Scientist: The target is a bacterial two-component system response regulator: MITAKILIVEDEPAIADNLAALLTAKGHKAATCCEGAEGVERARKENFDLILLDVMLPRMSGFDVCKMLRSDPKTTKIKIIMVTGLGRMGDVEEAFRAGADDYLIKPFDSARLFKKIEKVLATP

The starting minibinder is: MSLEELIAESRRRLEELARKARRKGPEAAAFVRFFAGHFEQLVDPEEKEMIRELVEFLEEKLRQ

Computed backbone of the complex, before any changes:
């Protein structure tokens, strides 16, 4: 049984709150933020095991956030799952190049979400 | 072609791509594994077109 501290970087509050509720119900600790820059700042200041990172963020793409996290020794080992929309297969290649550990394609149900989280957290 | 048949055919093609990727090196193998995670997300019948696009994308990347 793996429990984790998870940061959700998602600019739509209703989506972010729903994800946080799902993660909390599973026994994880969840935090949310609505901007990429805030996500980077919080990752540097707080101890997160995993970040759920939306690709489409205002002002700063999820790819840029991922690259910044990988370039900083404080955050380079945090697991990152990129969240992207249907029909954006090029985003999967970009997520790999940015250093993400895995990706999720919206829309997804809770079973798919938890399967990805467990897989990523089980990888050293 | 039914969704089950499409998935089965696509998995066979993905396995062949994985063998090619392993022969090309660890980075190629890692990329195939990362991209293959998309198949784990395809549990809904409405996602048939994405399976085809996924396989074609991987085939093009490994052709080089």
């Amino acid at each position: 049984m793996i429990t984790a501290k998870i940061l959700i970087v998602e600019d739509e509050p209703a989506i972010a709150d729903n994800l946080a509720a799902l993660l909390t119900a599973k026994g994880h600790k969840a935090a949310t933020c609505c901007e990429g820059a805030e996500g980077v700042e919080r990752a540097r200041k707080e101890n997160f095991d995993l970040i759920l990172l939306d690709v489409m963020l205002p002002r700063m793409s999820g790819f840029d956030v991922c690259k910044m996290l990988r370039s900083d020794p404080k955050t380079t080992k945090i697991k990152i799952i990129m969240v992207t929309g249907l029909g954006r297969m090029g985003d999967v290649e970009e997520a790999f190049r940015a250093g993400a550990d895995d990706y999720l394609i919206k829309p997804f149900d809770s079973a798919r979400l938890f399967k990805k989280i467990e897989k990523v957290l089980a990888t050293p | 072609m039914s969704l089950e048949e499409l998935i089965a055919e696509s998995r066979r093609r993905l396995e062949e791509l994985a063998r090619k990727a392993r022969r090309k090196g660890p980075e190629a193998a890692a990329f195939v594994r990362f991209f293959a995670g998309h198949f784990e997300q395809l549990v809904d019948p409405e996602e048939k077109e994405m399976i085809r696009e996924l396989v074609e994308f991987l085939e093009e990347k490994l052709r080089q």

All structures and binding outcomes here are computed predictions, untested by experiment.

In the first trial, is the binder with A18G, F35L and Q41E better, worse or the same?

Colleague: Worse, by prediction. Binder F35 originally rests against target M89 and V92, while Q41 hydrogen-bonds to the backbone of target Y103 and I105. A18 makes no stable contact. The variant has no reliable pose, and no single swap can be blamed.

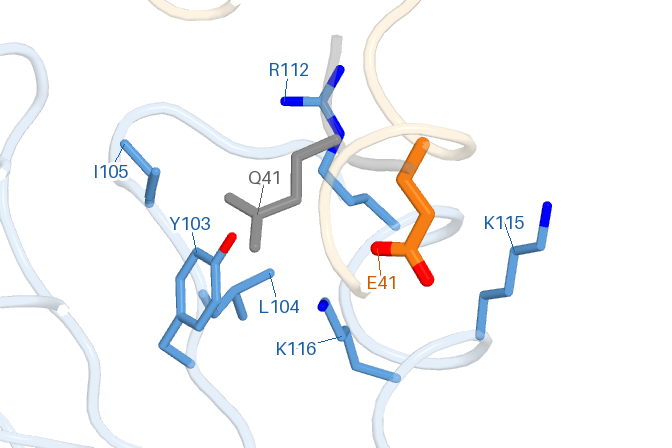
Q41E near target Y103, I105 and R112, with the old side chain gray, the new orange and target residues blue. Here and below, any dashes link polar atoms that lie close in one sampled model; only those that persist from model to model count as bonds in the text.

Scientist: Do F31Y and E40W improve complementarity at the interface?

Colleague: No, predicted binding worsens. F31 lies against target E93 and F96, and E40 forms a salt bridge with target K119. Tryptophan cannot keep that bridge, though the variant's placement is uncertain.

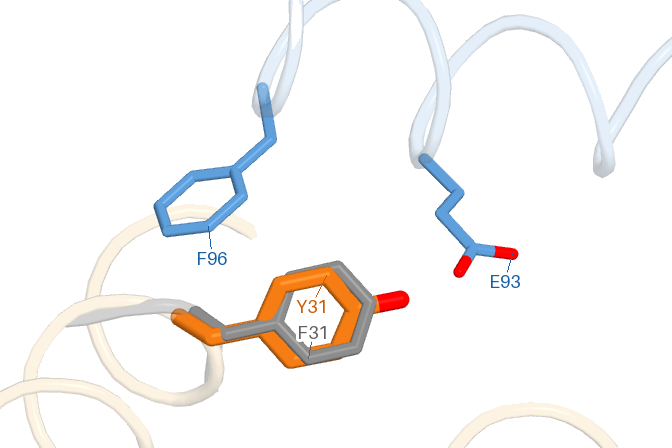
F31Y, overlaid on the earlier pose, beside target E93 and F96.

Scientist: Any binding penalty from F34T, Q41V and E53K?

Colleague: Yes, a predicted penalty, with no dependable pose. F34 sits in a target pocket lined by V92, A95, F96 and A100 through Y103. Threonine probably underfills it, and valine lacks Q41's hydrogen-bonding side chain.

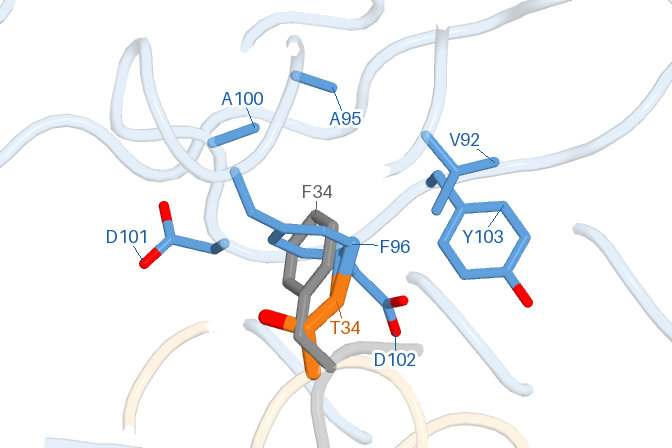
F34T among target V92, F96 and Y103.

Scientist: How do Q41E, D44Q and L54I compare with the starting design?

Colleague: Better in the model, so all three carry forward. E41 trades hydrogen bonds to the target backbone for a salt bridge with target K116. Q44 makes no stable contact, I54 grazes target M89 and Y103, and binder E53 gains a hydrogen bond to target G87. Q41E also appears in the losing first trial, so its companions seem to matter.

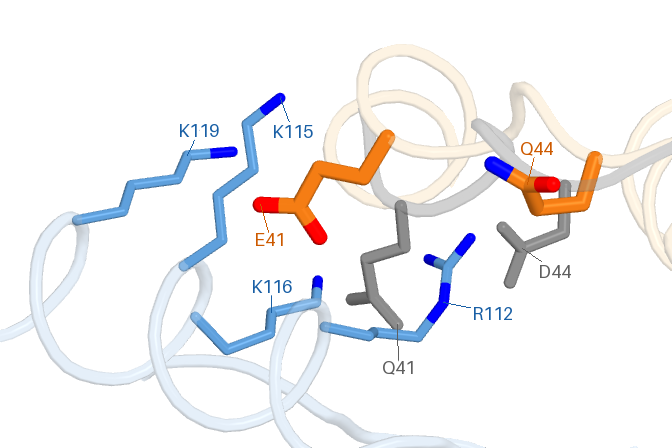
Q41E and D44Q near target R112 and K116, with the old binder overlaid on the new pose.

Scientist: Does M50K improve the fit?

Colleague: No, modelled binding weakens. M50, on the binder's third helix, nestles against target L86 and I105, whereas lysine only brushes target G87. The new hydrogen bond from binder E53 also disappears. This hydrophobic patch probably suits a nonpolar side chain better than a charged one.

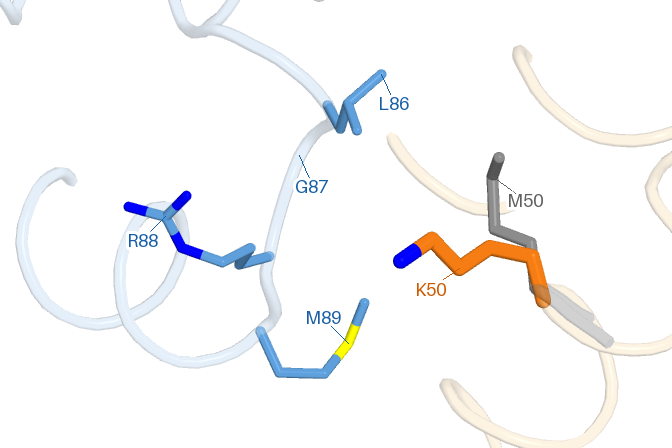
M50K near target L86 and G87, with the old binder overlaid on the new pose.

Scientist: Is there a cost to F34M, L42S and E47D?

Colleague: Yes, a large predicted one. Flexible methionine may fill the pocket less well than F34's flat ring, and shortening E47, in a binder loop, could strain its salt bridge with target R112. The pose is too uncertain to confirm either.

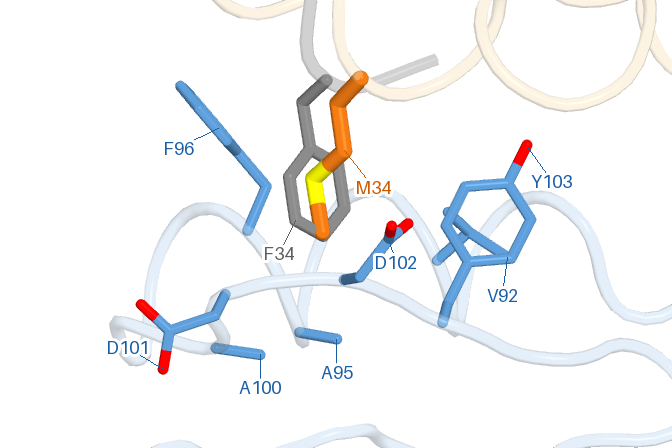
F34M among target V92, F96 and Y103.

Scientist: Are E27D, F34Y and E53D better, worse or the same as the best design so far?

Colleague: Far worse, by prediction, and without a trustworthy pose. Tyrosine's hydroxyl may be hard to bury in the pocket. The shorter aspartates might also miss E27's salt bridge to target R97 and E53's bond to target G87.

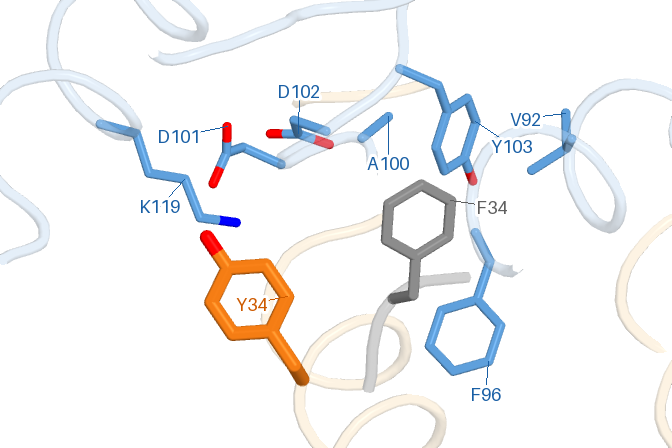
F34Y, overlaid on the earlier pose, among target F96, A100 and D102.

Scientist: Do F35N, E49V and E53Q make the surfaces more complementary?

Colleague: No, predicted binding falls sharply. N35 hydrogen-bonds to target Y103 but gives up the ring's packing against target V92 and E93. V49 loses touch with target L86, while Q53 keeps the bond to target G87. Lost packing is a plausible cause.

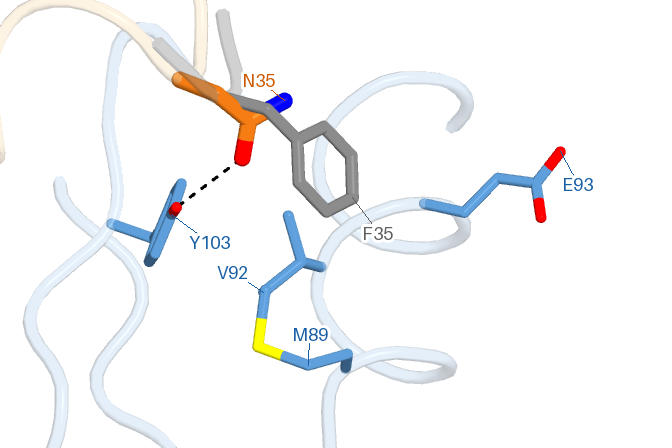
F35N near target V92, E93 and Y103.

Scientist: Any penalty from P45I?

Colleague: None; it's a predicted bonus, and the swap stays. Proline makes no stable contact, and isoleucine only skims target I105 and R112, which explains little. However, the pose shifts: binder H38 gains packing against target V92 and I105, and the backbone of binder G37 bonds to target K116, although binder E47 loses its salt bridge. Removing proline may let the second helix settle differently.

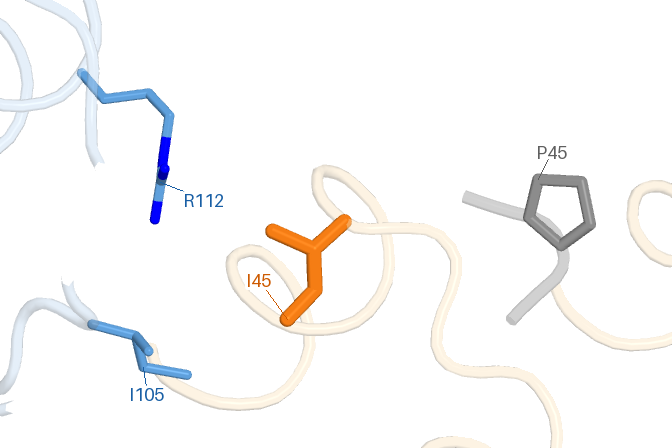
P45I near target I105 and R112, with the old binder overlaid on the new pose.

Scientist: Where do A30V, F34L and H38S stand against the best design so far?

Colleague: Far worse in the predictions. A30 sits against target F96, F34 fills the pocket, and H38 contacts target M89, V92, Y103 and I105. Removing both rings probably hollows out the interface, though the new arrangement is unclear.

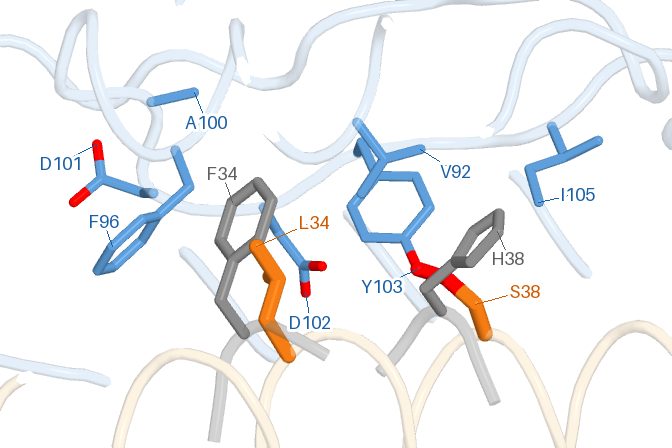
F34L and H38S near target F96, Y103 and I105.

Scientist: Do E41K, Q44T and I45S improve the match?

Colleague: No, expected binding is much weaker. E41 now forms salt bridges with target R112 and K116, so lysine there could be repelled. With three swaps and no reliable pose, that remains an inference.

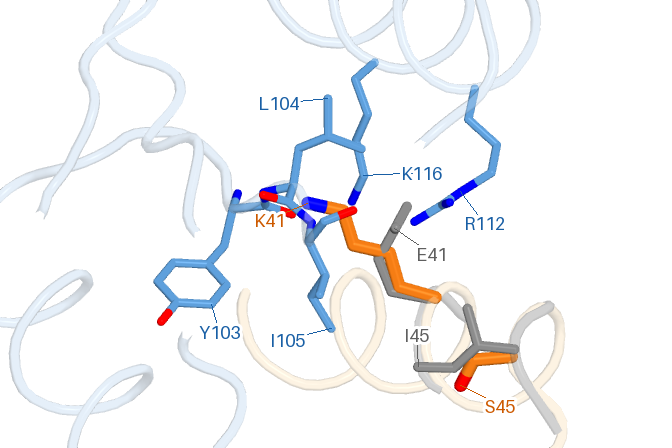
E41K and I45S, overlaid on the earlier pose, near target R112 and K116.

Scientist: Any binding penalty from E41N and Q44D?

Colleague: None; predicted binding improves, and both are kept. N41 gives up those salt bridges but hydrogen-bonds to the backbone of target Y103. D44 forms a salt bridge with target R112, which glutamine only grazes. The pair seems to divide the work between backbone recognition and charge pairing.

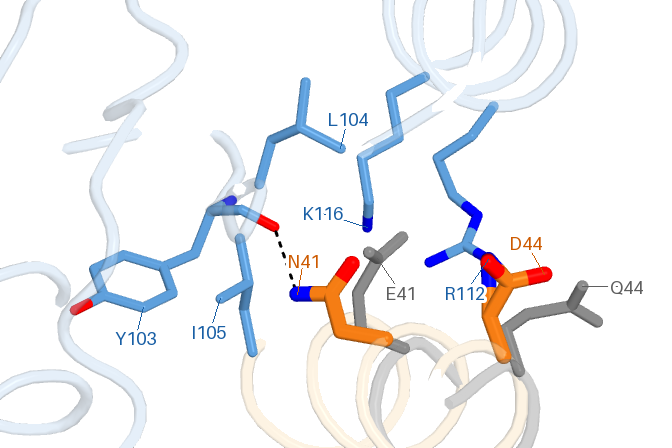
E41N and Q44D near target Y103, I105 and R112.

Scientist: Is H38Q better, worse or the same?

Colleague: Far worse, as modelled. H38 fits against target G87, V92, Y103 and I105. Glutamine bonds to target D102 but keeps only the Y103 packing, and binder N41 loses its bond to the target backbone. A new hydrogen bond apparently cannot replace a well-seated ring.

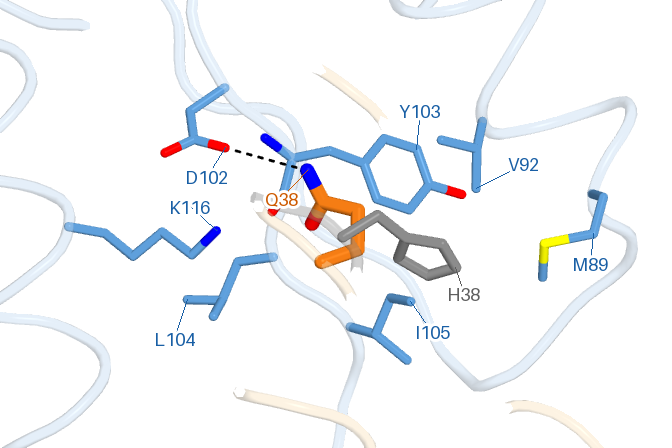
H38Q among target V92, D102, Y103 and I105.

Scientist: Do F31H, F35I and D44S improve complementarity?

Colleague: No, computed binding drops steeply. H31 bonds to target E93 but loses contact with target R97. I35 hardly reaches target M89, V92 and E93, and S44 replaces the salt bridge to target R112 with a hydrogen bond. Poorer packing and lost charge pairing may both contribute.

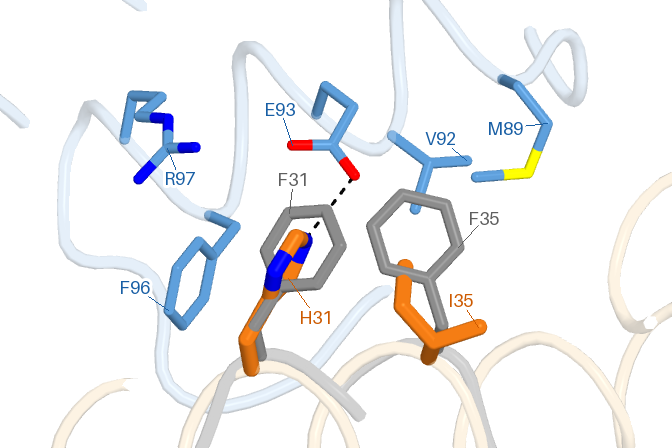
F31H and F35I near target V92, E93 and F96.

Scientist: Do E27Y, F31E and L42F carry a penalty?

Colleague: Yes, a heavy one is predicted. Y27 leans on target F96 but forfeits the salt bridge to target R97. E31 puts a negative charge beside target E93, probably causing repulsion, and F42 makes only glancing contact with target I105.

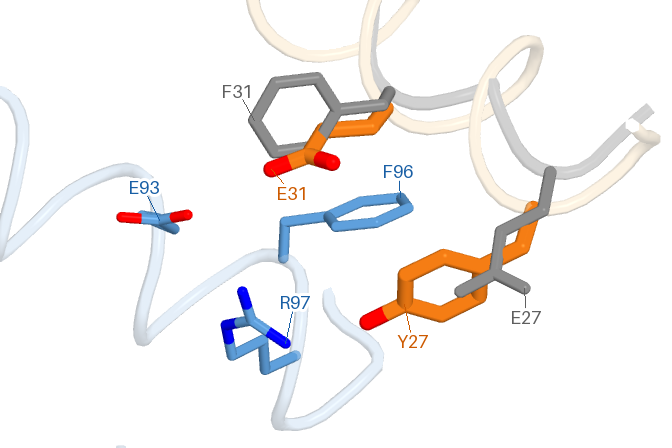
F31E and E27Y near target E93, F96 and R97.

Scientist: How does N41Y compare with the best design so far?

Colleague: Worse, by prediction. Tyrosine spreads across target L104, I105, R112 and K116 and bonds to the I105 backbone. Yet binder G37 and H38 lose hydrogen bonds, and binder F35 leaves target M89. The extra bulk may unseat its neighbors.

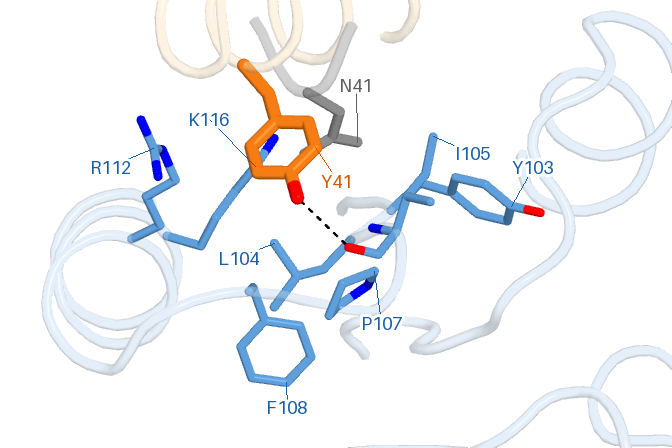
N41Y among target L104, I105, R112 and K116.

Scientist: Do P26E, G37S and H38F improve the fit?

Colleague: Yes, predicted binding improves, and all three stay. S37 adds side-chain hydrogen bonds to target D102 and K116. F38 lies against target M89, V92, Y103 and I105, a largely hydrophobic surface that should suit it. E26 makes no stable contact, and binder N41 moves its hydrogen bond to the backbone of target I105. The credit cannot be divided among the swaps.

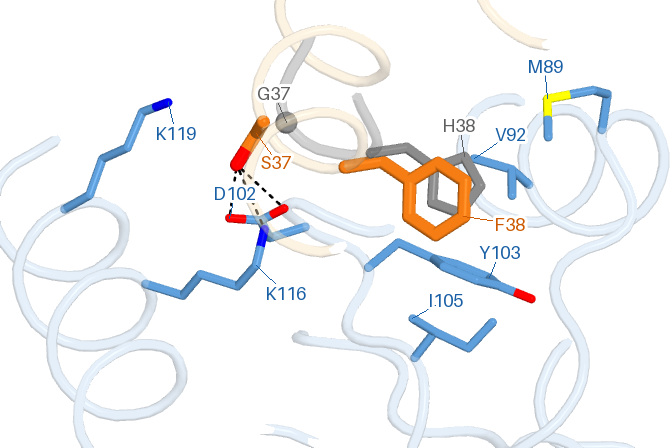
H38F and G37S near target M89, D102, Y103 and K116.

Scientist: Which design is best overall?

Colleague: The one carrying P26E, G37S, H38F, Q41N, P45I and L54I, with position 44 back at aspartate. Its interface is confidently modelled, and it is predicted to bind far better than the start: MSLEELIAESRRRLEELARKARRKGEEAAAFVRFFASFFENLVDIEEKEMIREIVEFLEEKLRQ

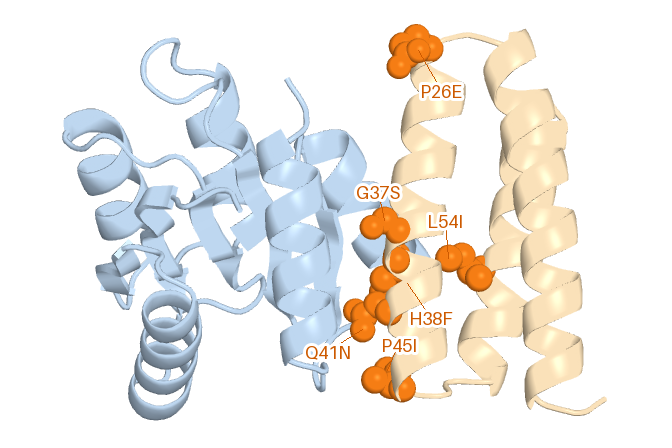
The final complex, with the target pale blue, the binder pale orange and changed side chains as orange spheres.

Scientist: What does this target want from a binder?

Colleague: The predictions favor an aromatic face on the binder's second helix: F31 against target E93 and F96, F34 in the pocket, F35 against target V92 and E93, and F38 beside target Y103 and I105. Every variant replacing F31, F34 or F35 fares worse, though always alongside other swaps. On the third helix, nonpolar M50 is preferred to lysine.

Around that core, they favor small hydrogen-bonding side chains at binder positions 37 and 41, and acidic ones at 27 and 44, facing target R97 and R112. Isoleucine is preferred to proline at 45. They argue against trading core rings for polar side chains, placing like charges together, and adding bulk at 41, where more contact can come at the expense of neighboring interactions.